Our target is a PepSY-like beta-lactamase inhibitor from Bacteroidota: MKKIFILLAASVVTLAANAQNITQVSKKEMKHEKHQEKKNERKELRKLEGTEASYQSKEAFLEAFPNATDVNWSRDKFYDIASFNLNGIHQTAYYDYKSELVGTVIPKTFSDLPASAQKWIDKKYAGYEKGRVILFDDNEYNETDMMLYGLQFQDEDNYFIELQKGTSDIVLQVTPEGNVFYFTEVK

We start from this 69-residue minibinder: MTLAEIFAELKNSDDFDPDAIADFLELIDEEGRRTGDYDYWADERQDYFNNLGLTPEERRRVEAAEAAR

Let's begin with the site. The target offers a helical stretch carrying His32 and His35, a patch formed by Trp120, Lys123, Lys124, Tyr125 and Tyr128, and a strand running through Val180, Phe181 and Tyr182.

From the binder's first helix, Lys11 reaches target Trp120 and Val180, while Asp14 in the following loop pairs with target Lys123. The third helix lays Tyr40 and Asp43 against the histidine stretch, and Asn50 and Asn51 along the strand. The binder's next loop meets target Tyr125, and in its fourth helix Glu58 forms a salt bridge with target Lys124. All the structures and binding effects we discuss are computed, not measured.

We look first at Y40I with R59L, and the predicted call is much weaker binding. Binder Tyr40 rests against target His32 and His35, and Arg59, in the fourth helix, lies on target Tyr182. With shorter aliphatic side chains at both positions, the binder cannot be placed reliably. Either loss could be responsible.

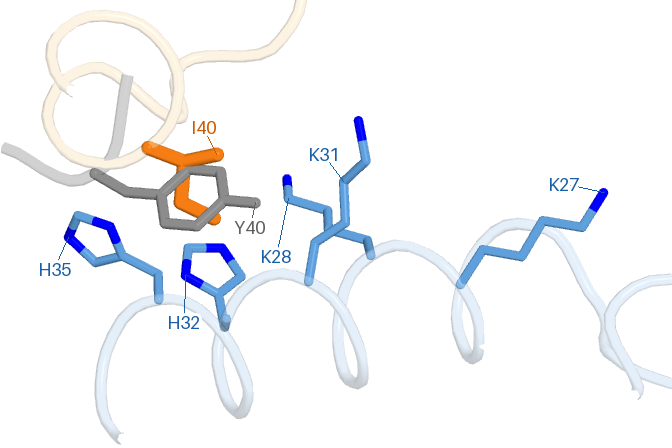
Y40I near target His32 and His35, with the old side chain in gray, the new one in orange and target residues in blue. Each close-up shows one of several predicted models, with close polar atoms joined by dashes; only those that persist from model to model count as bonds in the text.

The A20Y variant looks, in the prediction, like a far worse binder than the running best, our starting design. Ala20, in the binder's second helix, has no lasting contact with the target, yet the tyrosine version finds no convincing binding position. Perhaps the ring is hard to accommodate, but the contacts do not tell us.

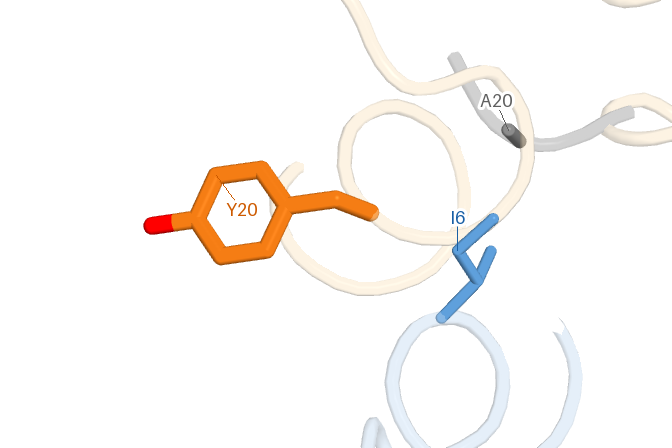
A20Y near target Ile6, with the variant laid onto the earlier design's pose.

Introducing N50W and G53S is expected to lower binding sharply. Binder Asn50 makes a backbone-to-backbone hydrogen bond with target Tyr182, and the backbone of loop residue Gly53 bonds to target Tyr125. The variant has no dependable pose. New side chains can disturb backbone bonds by crowding them, though we cannot separate the two mutations here.

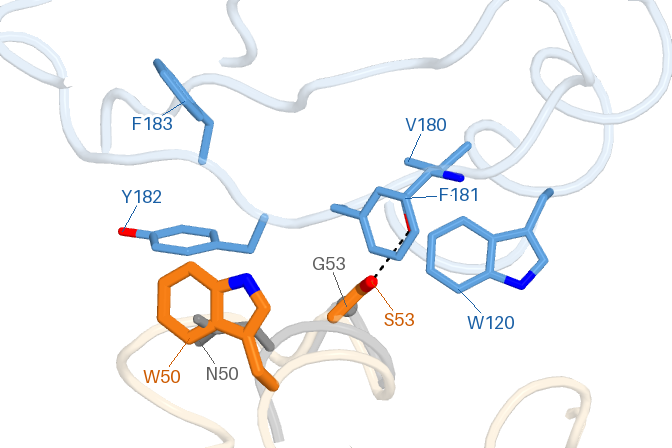
N50W and G53S near target Trp120, Val180, Phe181 and Tyr182.

W41Q weakens predicted binding to the target. Neither tryptophan nor glutamine at this third-helix position makes a steady target contact, but the binder shifts. One possibility is that the large indole ring supports the binder's own fold in a way that a smaller, polar side chain cannot.

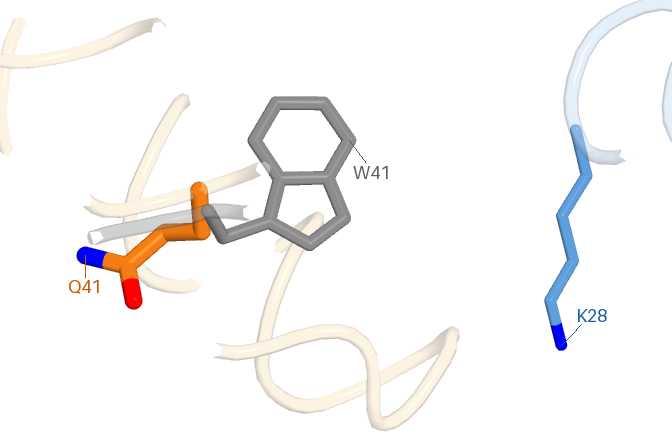
W41Q, shown with target Lys28.

Now take K11I with Y40S, where the predicted call is a large loss of binding. Binder Lys11 lies along target Trp120 and hydrogen-bonds to the backbone of target Val180, a bond that an isoleucine side chain cannot make. Serine, meanwhile, removes the ring that meets the target histidines. No trustworthy complex emerges, and both mutations may contribute.

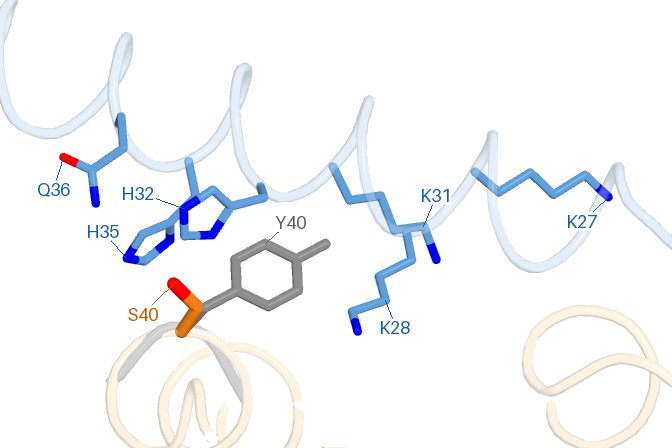
Y40S near target His32, His35 and Gln36, with the variant laid onto the earlier design's pose.

The K11R variant is modelled as a much worse binder than the running best. Arginine keeps the positive charge, yet the lysine's contacts with target Trp120 and Val180 give way to an uncertain placement of the whole binder. Charge alone is apparently insufficient, and the broad guanidinium group may fit poorly where a slim lysine reaches the strand.

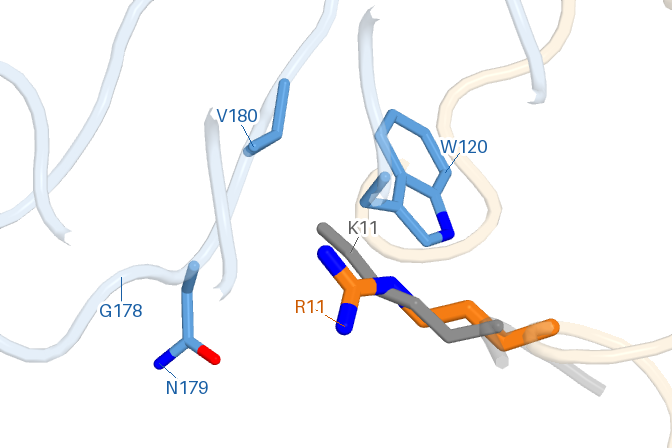
K11R beside target Trp120, Asn179 and Val180.

Introducing D23M and G53Y is predicted to lower binding greatly. Asp23, in the binder's second helix, has no regular target partner, whereas binder Gly53 bonds through its backbone to target Tyr125. The variant does not settle convincingly on the target. Tyrosine may be too bulky for that loop, but we cannot exclude an effect of the methionine.

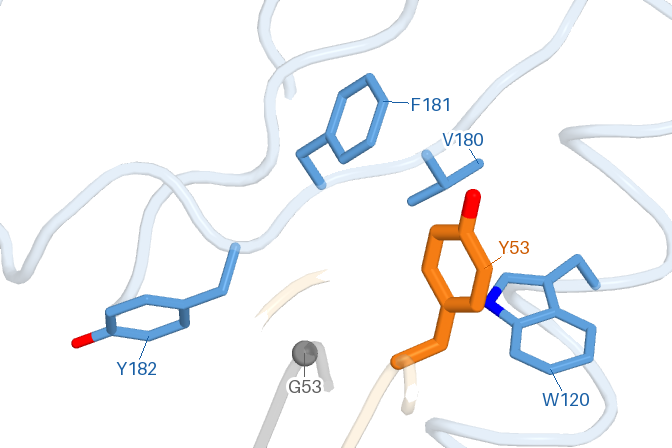
G53Y beside target Trp120, Val180, Phe181 and Tyr182.

Y40T severely weakens computed binding. Here the binder's ring against target His32 and His35 is removed on its own, and that is enough to lose a reliable pose. The isoleucine and serine variants are consistent with this, suggesting that the starting design depends on an aromatic surface against those histidines.

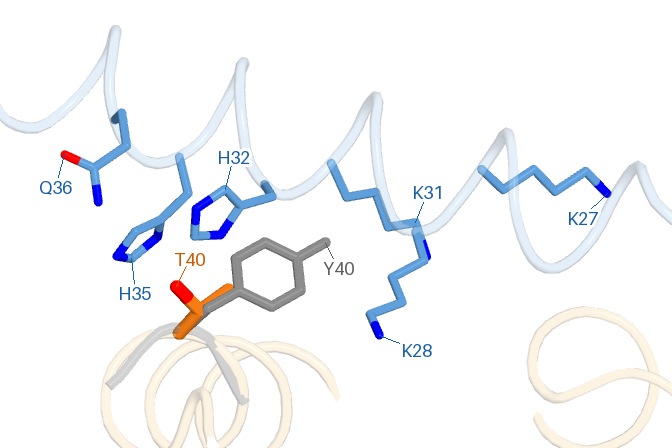
Y40T near target His32, His35 and Gln36, with the variant laid onto the earlier design's pose.

For D43E, the predicted call is essentially no change in binding. Asp43, in the binder's third helix, touches target His35 and hydrogen-bonds to it. Glutamate, one methylene longer, keeps no steady contact, and the pose shifts. That bond seems dispensable, or the shift compensates for it. We keep the aspartate.

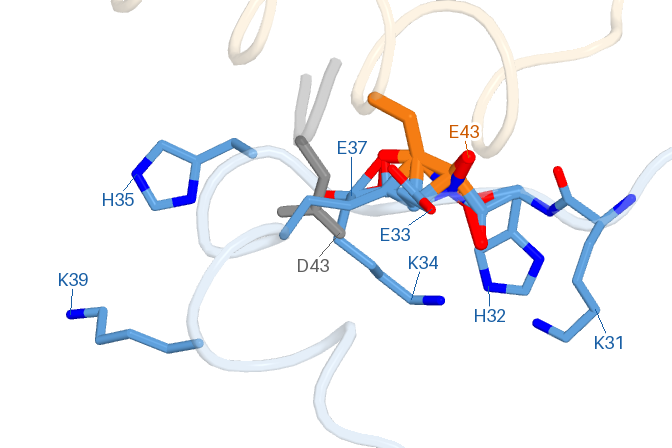
D43E near target His32, His35 and Lys39.

The N50Y variant looks far worse than the running best in predicted binding. Binder Asn50 pairs backbones with target Tyr182, and with tyrosine there the binder has no well-defined placement. The earlier tryptophan variant fares similarly, so a large ring here may obstruct the close approach that this bond needs.

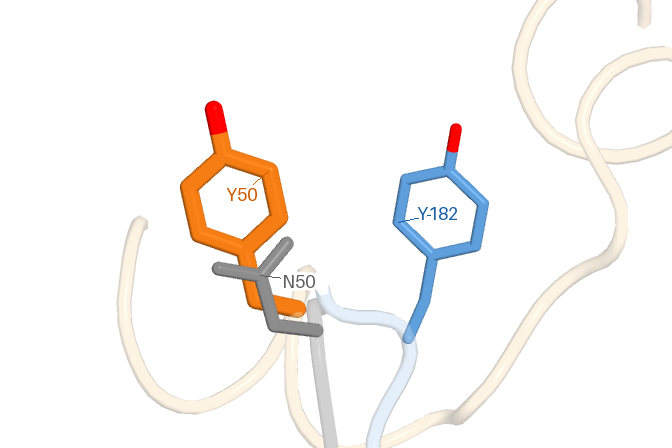
N50Y beside target Tyr182.

Introducing N12Q and G32A is expected to raise binding. These positions, in the binder's first and second helices, have no steady target contact before or after, although the pose shifts. Alanine generally favors a helix more than glycine does, so the fold may be steadier, but the contacts offer no explanation and neither mutation is tested alone. Both go forward in the new running best.

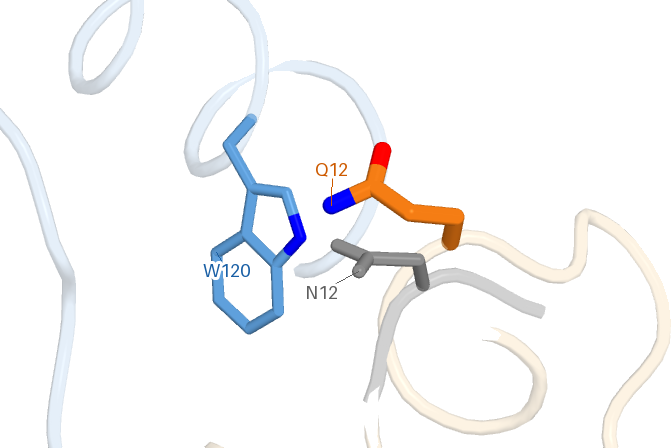
N12Q, shown with target Trp120.

P56D greatly weakens predicted binding relative to that design. Pro56, at the start of the binder's fourth helix, only grazes target Tyr128, Ser168 and Ile170, yet the aspartate variant cannot be placed with confidence. We may be losing proline's backbone constraint, or adding an unwelcome charge beside a partly nonpolar surface.

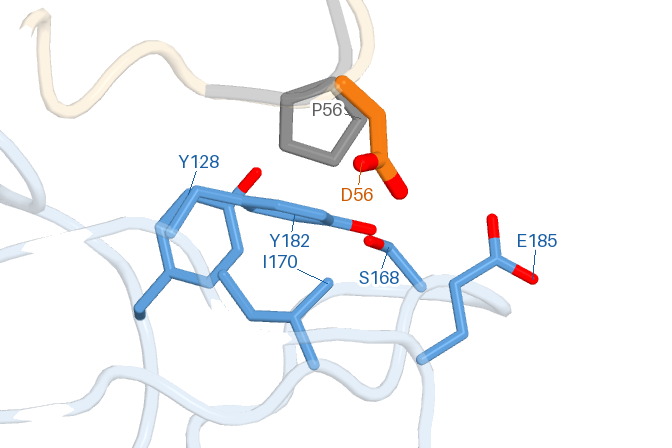
P56D near target Tyr128, Ser168 and Ile170, with the variant laid onto the earlier design's pose.

With P56I, the predicted call is much weaker binding. Isoleucine is nonpolar and might suit target Ile170, but proline's light contacts again give way to an unreliable pose. Charge therefore cannot explain both results. More likely, proline's rigid ring sets the geometry where the binder's loop enters the helix.

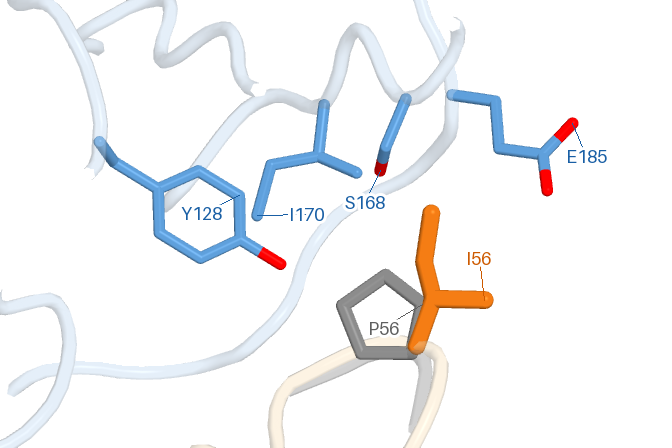
P56I near target Tyr128, Ser168 and Ile170, with the variant laid onto the earlier design's pose.

The G53A variant is modelled as a better binder than the running best. Glycine in this binder loop offers only its backbone hydrogen bond to target Tyr125. Alanine keeps that bond and, with a shift in pose, nestles against target Trp120, Val180 and Phe181. Its methyl group appears to fill a small hydrophobic recess. Serine may be too polar and tyrosine too large for it, although each comes with a second mutation that clouds the comparison. We carry G53A forward.

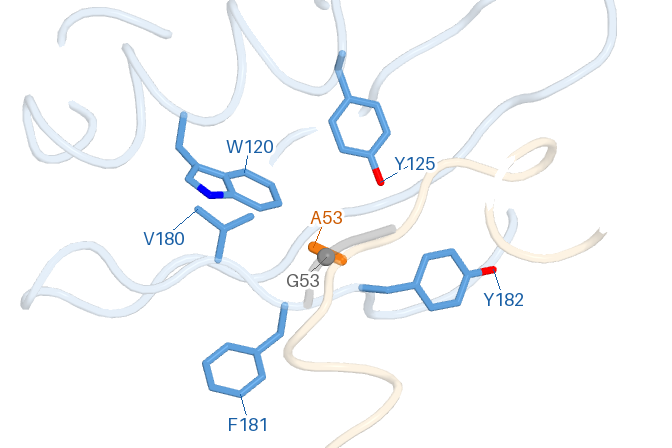
G53A among target Trp120, Tyr125, Val180 and Phe181.

Introducing D47Y is predicted to raise binding. Asp47, in the binder's third helix, has no consistent target contact, whereas tyrosine lies against target His32, His35 and Phe181. The ring thus spans the target's histidine stretch and its strand, a plausible source of the gain. As the pose adjusts, binder Lys11 gains a hydrogen bond to target Asn179, and binder Asp43 meets target Lys39 in a salt bridge. D47Y joins the running best.

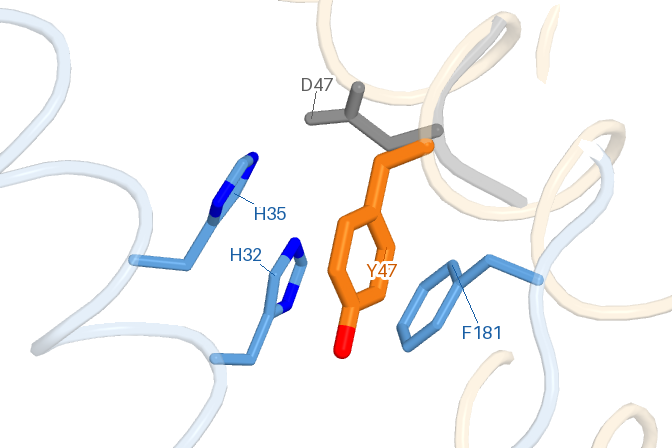
D47Y with target His32, His35 and Phe181, with the old binder laid onto the new pose.

E57L leaves predicted binding about the same. Neither glutamate nor leucine at this position in the binder's fourth helix engages the target steadily, so the added hydrophobic surface seems to have no partner. The running best keeps Glu57.

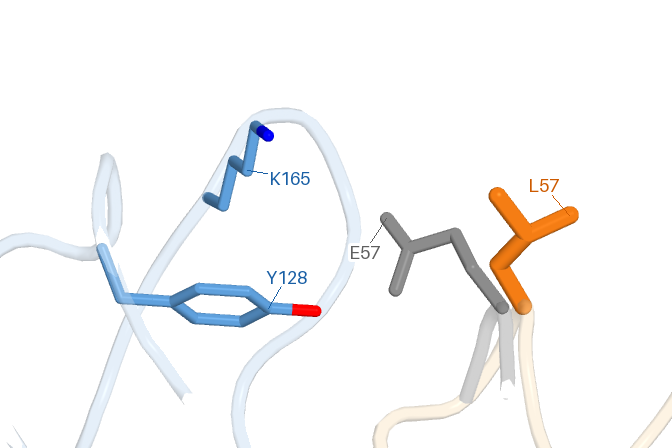
E57L, shown with target Tyr128 and Lys165.

Turning to F7L with Y47F, the predicted call is no real change in binding. Phe7, in the binder's first helix, leans on target Lys28; leucine loses that contact, and the pose shifts. Binder Phe47 still meets target His32, His35 and Phe181, suggesting that the ring matters more than the hydroxyl, though the mutations could offset each other. Neither is kept.

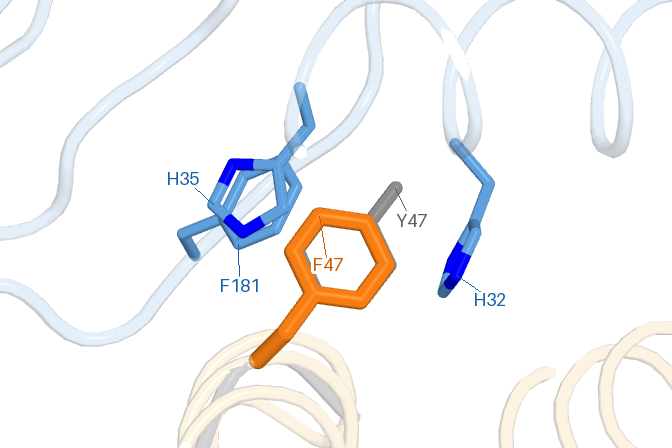
Y47F beside target His32, His35 and Phe181.

The E5D variant looks, by prediction, like neither a better nor a worse binder than the running best. Glu5, in the binder's first helix, rests against target Val25. In a shifted pose, the shorter aspartate instead forms a salt bridge with target Lys28. This seems an even trade, and Glu5 stays.

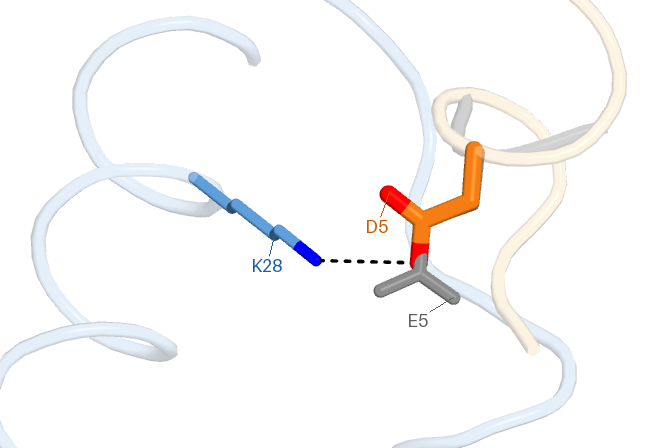
E5D with target Lys28, with the old binder laid onto the new pose.

The best design overall therefore carries N12Q, G32A, D47Y and G53A, and it is predicted to bind far better than the starting design. Here is its sequence: MTLAEIFAELKQSDDFDPDAIADFLELIDEEARRTGDYDYWADERQYYFNNLALTPEERRRVEAAEAAR

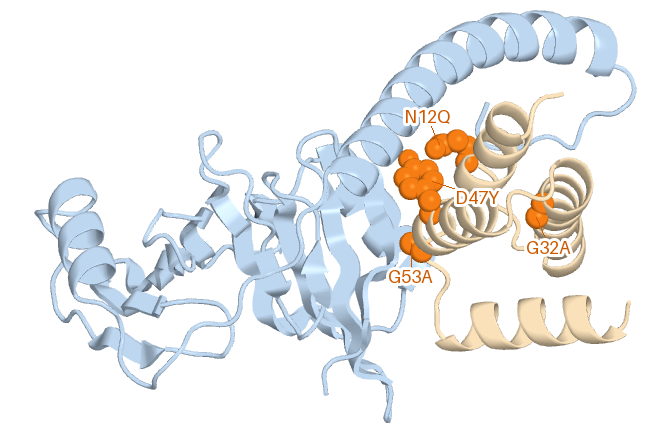
The whole final complex, with the target in pale blue, the binder in pale orange and side chains that differ from the start as orange spheres.

So what does this target want? The predictions favor a binder whose third helix and following loop cover the surface around target Phe181. That means an aromatic ring at binder position 47, reaching target His32 and His35 as well, and a small nonpolar alanine at 53, tucked against target Trp120 and Val180. Backbone hydrogen bonds tie binder Asn50 to target Tyr182, and binder Ala53 and Leu54 to target Tyr125. Alongside, binder Asn51 meets target Asn179 and Phe181, while binder Glu44 and Tyr48 engage target His32.

Around that center, the predictions favor lysine at binder position 11 and proline at 56. The best model also pairs binder Asp14, Asp43 and Glu58 with target Lys123, Lys39 and Lys124, respectively, though no variant isolates those salt bridges. Binder Gln12 and Ala32 are favored as a pair, without direct contacts.

The predictions argue against bulky rings at binder positions 20 and 50, and possibly 53, against arginine at 11, and against exchanging Tyr40 or Trp41 for smaller polar residues. Those two aromatics are tested only in the starting design and, like Pro56, make no steady target contact in the final one. The predictions thus favor caution even with binder residues that seem to do little at the interface.